Mutating a nanobody against the methyltransferase RsmD

The starting design is a 120-residue nanobody whose three binding loops, CDR1 to CDR3, rest on strands and a nearby helix of RsmD, a 16S rRNA methyltransferase from Pseudomonadota.

Target: MAAGKHTKHSNRVRIIGGQCRGRKLSFTSADGLRPTPDSVREKLFNWLGQDLTGKTVLDLFGGSGALGIEAASRNAKRVLISDNNRQTVQTLQKNSRELGLGQVQIVCSDGIAYLKTVSEQFDVVFLDPPFAWQDWQILFDALKPCLNPRAFVYLEAGTLPDIPDWLTEYREGKSGQSTFELRVFQVAE

Starting design: QLQLVETGGGLVKPGGSLRLSCVVSGFTSNPGFLAWVRQAPGKELEWVSDIFTGSGNPYYADSVKGRFTISTDNAKNTLYLQMSSLKPEDTAVYYCARGEGITAANYEYWGQGTQVTVSS

The predicted pose of the binder on its target:
């Protein structure tokens, strides 16, 4: 017995804190999109900080926007969300407009290509690529010049890659089949 | 419970040097930031420097780079701030703090502070 196409609310994620607390993001199921669970996002923002006033944020593999939009809700000064899927980008743009988050900029781009063209540095970076994604070392090389001193970098993967020593271990956790870490950028002395 | 006690403040002439100490006692298992934060008369708190306990990596505010050095002695559970080339603008109460996250507002443990006065 089919439930039909009225199960679209299964493609929603809740904003946990900040000015948009309790609001929900609708997203498409394209490419098997699975937003970071509420419990993981709560833990991440407890570690990172409840209020991101003055901070610049990059969500490189935007997806549902669960991470980047949460940061914007918590008063980040500027949030850049990239995703290479045009439908995903259009949904992110719609959600951002409906929430009134004017500091959110959304671009349709390959993440590594975007990093090679961007001229600003970030205080917080979210790296939550698709499960099968493999280009971690190329990503780290492109990312390093885009980090402010003491920047925090979030990484999520089924199996975490070899992480460079300039990203110092800060916090870690597991959720289902995924491992996630929050790391701190070390500027060479 | 984590406790922080600062010592080493005092009166010093411009151009002089001073070393602040912060003895850290109590238990914590997680890496975090040990910080020096200062408050000049009539001013807001200003983050000066911190050190990440997981790696020992130091970080400095631009206003003190090249003049101040933060360090730890793990055998003594002590955080230090070596201050050189002191200026009247460095006059403040200096607090030792411990916490997590991206801003000084997230520090959960604070010492009572030690006064540094730079004056001729």
């Amino acid at each position: 017995m089919a439930a039909g196409k009225h199960t679209k609310h299964s493609n929603r994620v809740r904003i946990i804190g900040g000015q948009c607390r309790g609001r929900k993001l609708s997203f498409t199921s394209a490419d098997g999109l699975r937003p970071t669970p509420d419990s993981v996002r709560e833990k991440l923002f407890n570690w990172l900080g409840q209020d991101l006033t003055g901070k610049t944020v990059l969500d490189l593999f935007g997806g549902s926007g669960a991470l980047g939009i949460e940061a914007a809700s918590r008063n980040a000064k500027r949030v850049l969300i990239s995703d290479n899927n045009r439908q995903t980008v259009q949904t992110l743009q719609k959600n951002s407009r409906e929430l009134g988050l004017g500091q959110v900029q959304i671009v349709c781009s390959d993440g590594i290509a975007y990093l090679k063209t961007v001229s600003e540095q970030f205080d917080v970076v979210f790296l939550d690529p698709p499960f099968a994604w493999q280009d971690w070392q190329i990503l780290f090389d492109a990312l390093k010049p885009c980090l402010n001193p003491r920047a925090f970098v979030y990484l999520e993967a089924g199996t975490l890659p070899d992480i460079p020593d300039w990203l110092t271990e800060y916090r870690e956790g597991k959720s289902g089949q995924s491992t996630f870490e929050l790391r701190v950028f070390q500027v060479a002395e | 419970q984590l406790q922080l006690v600062e010592t080493g403040g005092g009166l010093v002439k411009p151009g002089g040097s001073l070393r602040l100490s912060c003895v850290v006692s109590g238990f914590t298992s997680n890496p975090g930031f040990l910080a020096w934060v200062r408050q000049a008369p009539g001013k807001e708190l200003e983050w000066v420097s911190d050190i990440f306990t997981g790696s020992g990596n130091p970080y400095y505010a631009d206003s003190v780079k090249g003049r101040f050095t933060i360090s730890t002695d793990n055998a003594k559970n002590t955080l230090y701030l070596q201050m050189s080339s002191l200026k009247p603008e460095d006059t403040a109460v200096y607090y030792c703090a411990r916490g997590e996250g991206i801003t000084a507002a997230n520090y959960e443990y604070w010492g009572q502070g030690t006064q540094v006065t730079v004056s001729s």

Numbering is sequential along each chain, with no antibody scheme. The binder's Phe33 and Phe52 lie against target Tyr170, and its Ile102 sits among target Leu48, Lys55, Asp123 and Phe152. Binder Asp50 and Glu100 form salt bridges with target Arg150 and Arg171, respectively.

All structures and outcomes here come from computation rather than measurement. Each mutant is built on the best design so far, called the template.

1. Problem: Binder Tyr107 grazes target Arg150. With phenylalanine in its place, does predicted binding match, exceed or fall short of the template's? Solution: It falls far short. No reliable pose emerges, suggesting that the lost hydroxyl matters despite the light contact.

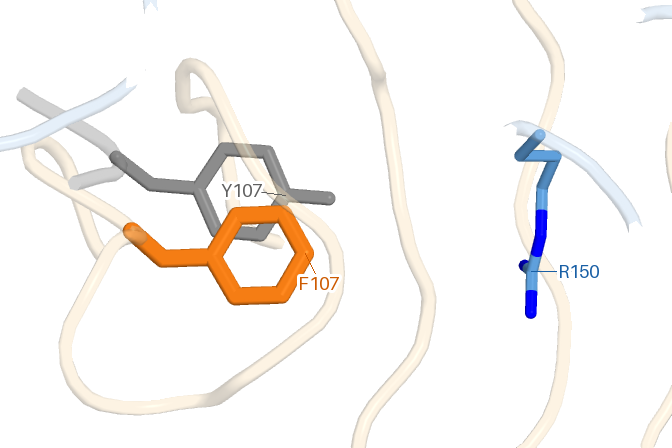
Phenylalanine (orange) in place of Tyr107 (gray), with target Arg150 (blue). Each close-up shows one of several predicted models, with close polar atoms joined by dashes; some don't hold up in repeat predictions, and the text doesn't count them.

2. Problem: Binder Asn57 touches and hydrogen-bonds to target Gln186. Is a mutant with glutamine in its place worth ordering? Solution: Yes, predicted binding improves, and it becomes the template. Gln57 still lies against target Gln186 and now bonds to the backbone of target Val187, probably thanks to its longer reach.

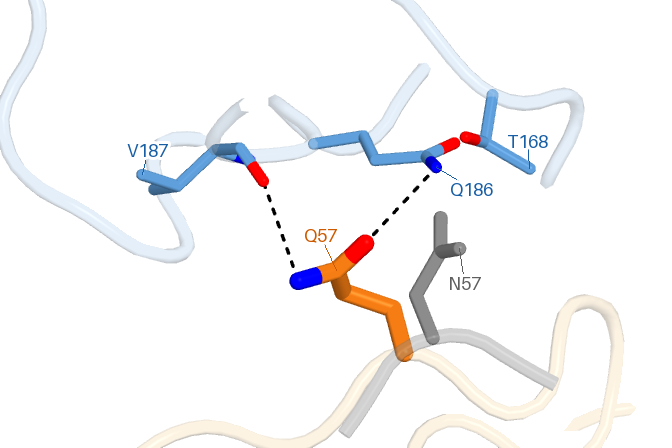
Glutamine in place of Asn57, with target Thr168, Gln186 and Val187.

3. Problem: Would binding be better or worse with serine in place of Gln57, which contacts target Gln186 and Val187? Solution: Worse, by prediction. Serine seems too short, only brushing target Gln186, and binder Tyr59 and Gly101 lose hydrogen bonds to target Phe185 and Arg150, respectively.

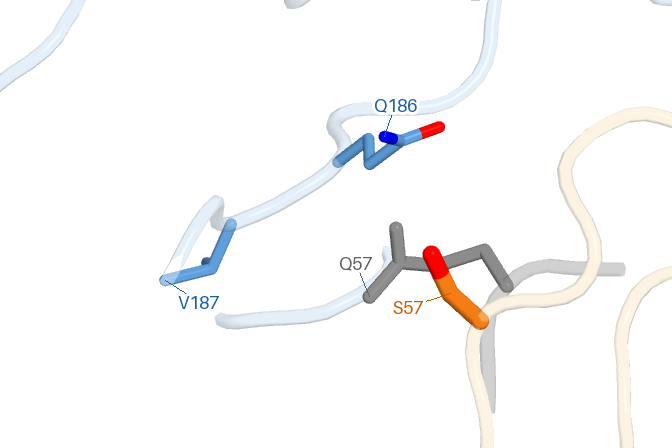
Serine in place of Gln57, with target Gln186 and Val187.

4. Problem: Binder Phe33 and Ile102 both contact target Arg150 and Phe152. Is a mutant with lysine in place of Phe33 and threonine in place of Ile102 at least as good as the template? Solution: No, it is predicted to be far worse. It finds no convincing pose. Polar groups may suit this patch poorly, though either mutation could be responsible.

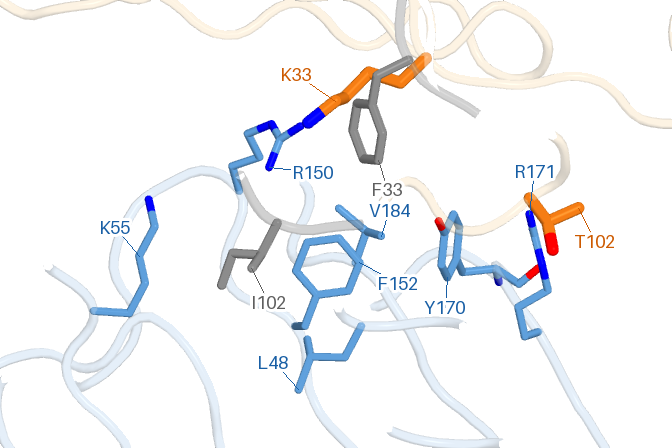
Lys33 and Thr102 laid onto the template's pose, with target Leu48, Arg150 and Phe152.

5. Problem: True or false: serine in place of Phe52, which rests on target Thr168 and Tyr170, weakens binding. Solution: True, predicted binding drops sharply. The pose becomes uncertain, plausibly because serine cannot cover the surface that the ring does.

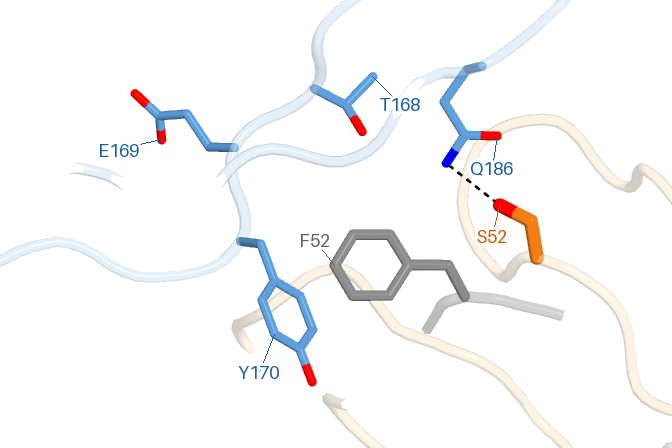
Serine in place of Phe52, with target Thr168 and Tyr170.

6. Problem: The backbone of binder Gly101 hydrogen-bonds to target Arg150 and Tyr170. Determine how alanine in its place compares with the template. Solution: Modelled binding falls far short. No dependable pose results; the loop may need glycine's flexibility or lack room for a methyl group.

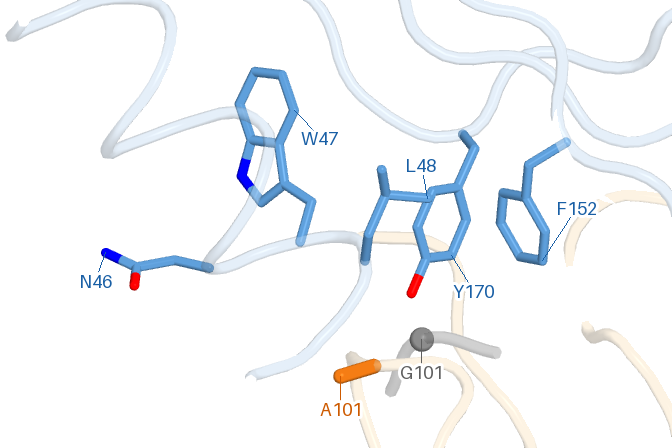
Alanine in place of Gly101, with target Leu48, Phe152 and Tyr170.

7. Problem: Binder Pro31 bonds through its backbone to target Arg171, and binder Tyr59 contacts target Pro149, Arg150 and Phe185. Should we order glutamate in place of Pro31 with glutamine in place of Tyr59? Solution: No, expected binding is far worse. The binder cannot be placed reliably, perhaps through losing proline's rigidity, tyrosine's ring or both.

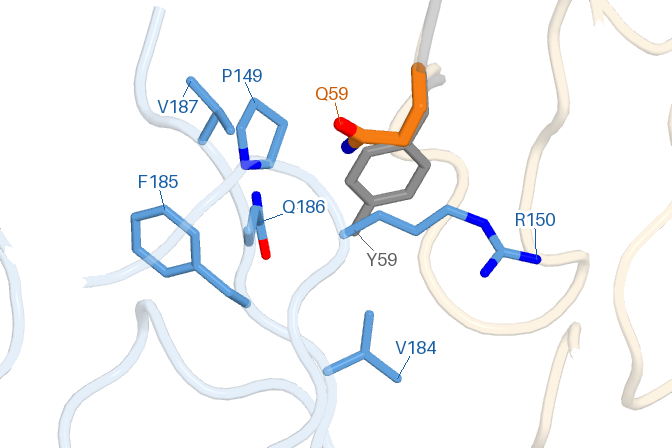
Glutamine in place of Tyr59, laid onto the template's pose, with target Pro149, Arg150 and Phe185.

8. Problem: Binder Tyr59 bonds to the backbone of target Phe185, and binder Glu100 pairs with target Arg171. Would glutamate in place of Tyr59 and alanine in place of Glu100 help or hurt? Solution: They hurt predicted binding badly. Glu59 keeps only its contact with target Arg150, and Ala100 cannot form the salt bridge. Either loss could explain the drop.

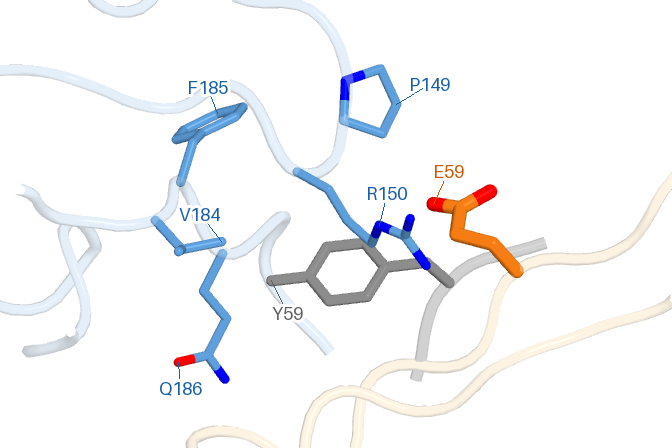
Glutamate in place of Tyr59, with target Pro149, Arg150 and Phe185.

9. Problem: Binder Ala104 makes no lasting target contact. Does valine in its place clear the bar set by the template? Solution: Yes, predicted binding surpasses it, making this the new template. Val104 only skims target Arg150, but binder Trp47 now meets that arginine, and binder Gln57 and Tyr59 reach target Thr168. Other contacts fade, so the gain may reflect a resettled interface.

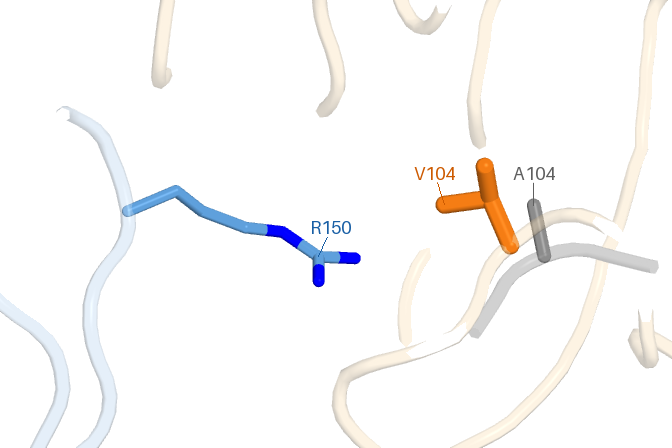
Valine in place of Ala104, with target Arg150.

10. Problem: Binder Asn30 brushes target Arg171, and binder Thr103 bonds to the backbone of target Asp51. Is a mutant with arginine in place of Asn30 and asparagine in place of Thr103 one to order? Solution: Yes, computed binding improves, and both mutations join the template. Asn103 bonds to the backbone of target Thr53 and leans on target Lys55. That may outweigh Arg30's like charge near target Arg171, but neither mutation is tested alone.

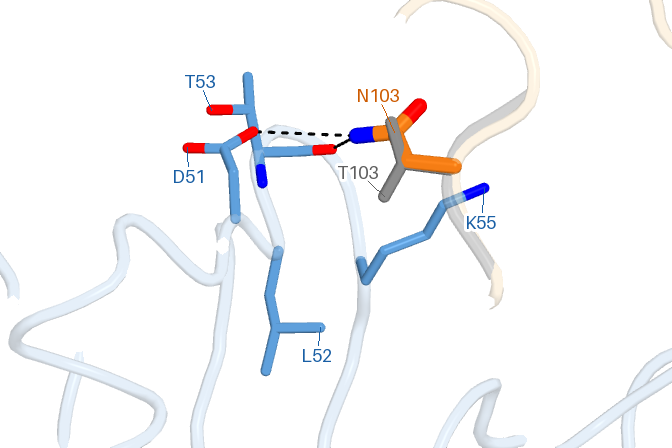
Asparagine in place of Thr103, with target Asp51, Thr53 and Lys55.

11. Problem: Binder Gly101 bonds to target Arg150 and Tyr170, and binder Asn103 to target Thr53. True or false: alanine in place of Gly101 with serine in place of Asn103 loosens binding. Solution: True, the predicted loss is large. No trustworthy pose remains, and since Ala101 does this alone, serine need not be to blame.

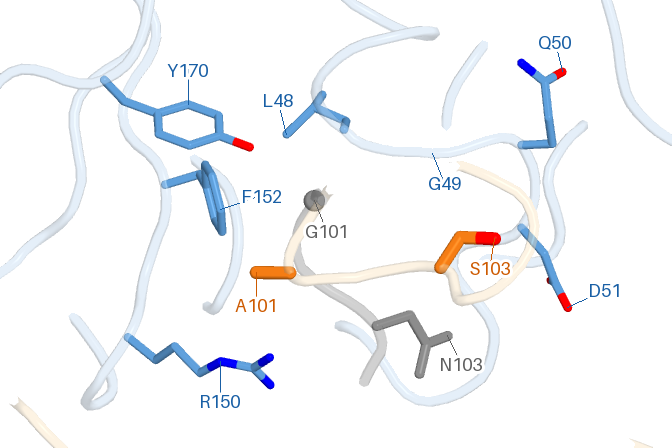
Alanine in place of Gly101 and serine in place of Asn103, with target Asp51, Arg150 and Tyr170.

12. Problem: Binder Phe33 lies against target Arg150, Phe152 and Tyr170, and binder Asn103 against target Lys55. With alanine in place of Phe33 and lysine in place of Asn103, is binding retained, raised or reduced? Solution: It is greatly reduced in the prediction. The pose is unresolved; a cavity left by the ring and repulsion from target Lys55 are both plausible causes.

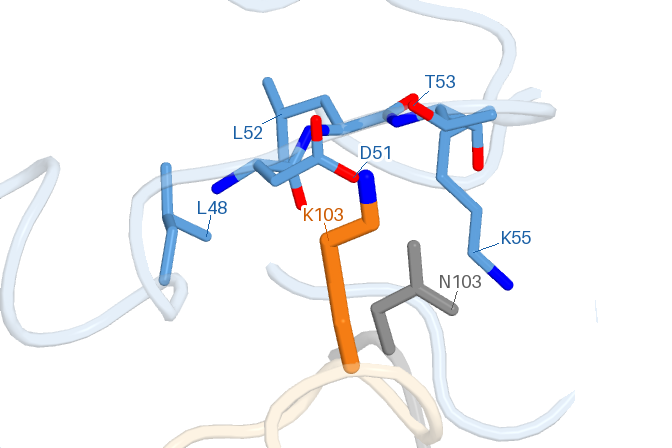
Lysine in place of Asn103, laid onto the template's pose, with target Thr53 and Lys55.

13. Problem: Binder Tyr59 contacts target Arg150, Thr168, Val184 and Gln186, while binder Ile102 shares a backbone hydrogen bond with target Leu48. Should we order isoleucine in place of Tyr59 with histidine in place of Ile102? Solution: No, modelled binding drops steeply. The binder shifts, Ile59 touches only target Arg150, and His102 lacks the bond to target Leu48. Either side chain may fit poorly.

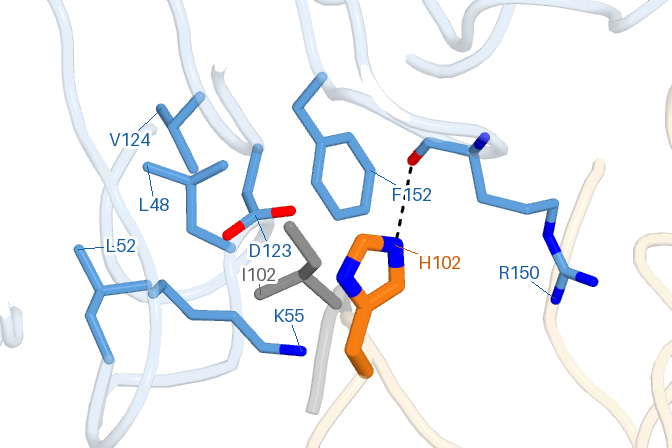
Histidine in place of Ile102, with target Leu48, Lys55, Arg150 and Phe152.

14. Problem: Binder Ile102 nestles against target Lys55, Asp123 and Phe152. Would binding be better or worse with leucine in its place? Solution: Far worse, by prediction. Leu102 keeps those neighbours and adds target Val124, but loses the backbone hydrogen bond to target Arg150. Branching may matter, though the contacts hardly explain so large a drop.

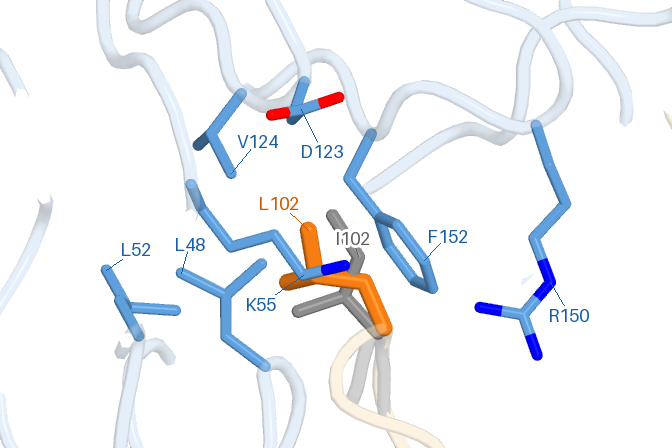
Leucine in place of Ile102, with target Lys55, Val124, Arg150 and Phe152.

15. Problem: Binder Pro31 bonds to target Arg171, and binder Val104 grazes target Arg150. Does lysine in place of Pro31 with glutamate in place of Val104 at least match the template? Solution: No, expected binding falls far short. Lys31 keeps the backbone bond and Glu104 gains a salt bridge to target Lys55. However, the pose shifts and binder Trp47 and Asp50 lose their packing against target Arg150, which may cost more.

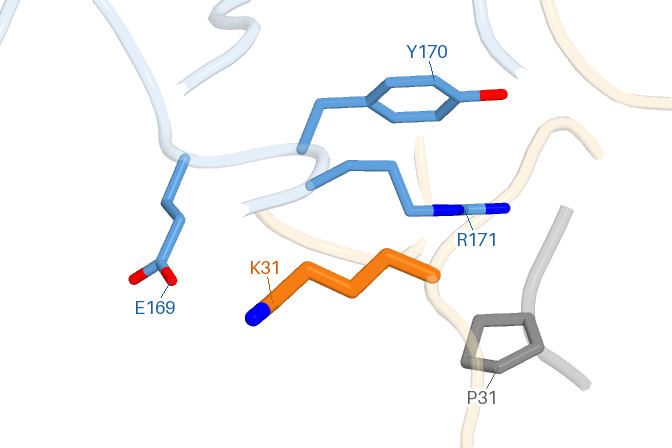
Lysine in place of Pro31, with target Glu169, Tyr170 and Arg171.

16. Problem: True or false: tryptophan in place of Glu100, the salt-bridge partner of target Arg171, weakens binding. Solution: True, predicted binding is far weaker. No credible pose appears, probably because the charge is gone and the bulky ring is hard to accommodate.

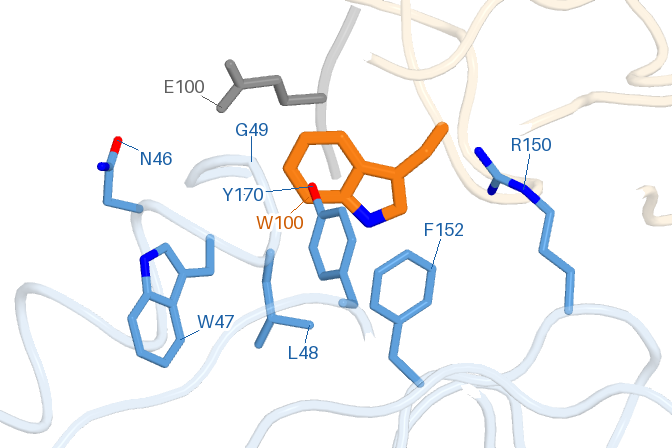
Tryptophan in place of Glu100, laid onto the template's pose, with target Trp47, Phe152 and Tyr170.

The best design is mutant 10, which carries Arg30, Gln57, Asn103 and Val104. Its interface is modelled with confidence, and its predicted binding is far better than the start's.

Final design: QLQLVETGGGLVKPGGSLRLSCVVSGFTSRPGFLAWVRQAPGKELEWVSDIFTGSGQPYYADSVKGRFTISTDNAKNTLYLQMSSLKPEDTAVYYCARGEGINVANYEYWGQGTQVTVSS

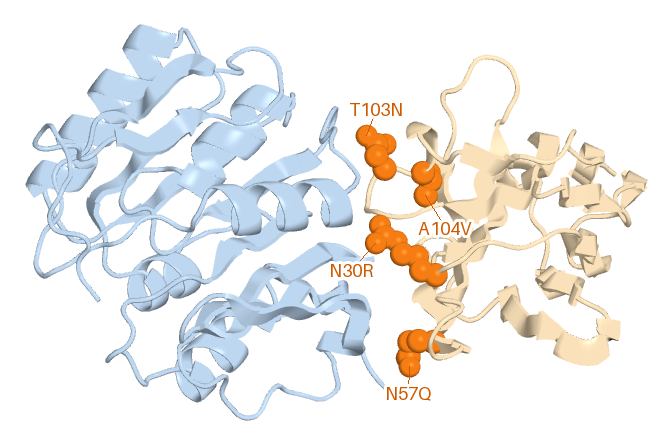
The final complex, with the target pale blue, the binder pale orange and the changed side chains as orange spheres.

The predictions favor a binder that surrounds target Arg150, here with Phe33, Trp47, Asp50, Tyr59, Tyr107 and the CDR3 backbone. Single mutations support an acidic Glu100 facing target Arg171, a minimal Gly101, a beta-branched Ile102 against target Phe152, and an aromatic Phe52 on target Tyr170. They also support the hydroxyl of binder Tyr107, a residue that hydrogen-bonds to target Arg150 in the final model. Binder Pro31 and the rings of Phe33 and Tyr59 look worth keeping, although that evidence comes only from paired mutations.

Around this core, the predictions favor the reach of glutamine at binder position 57, valine at 104, and Arg30 with Asn103 as a pair. They disfavor shrinking the aromatic side chains, removing the salt bridge to target Arg171 or altering binder positions 101 and 102, where even conservative substitutions are costly.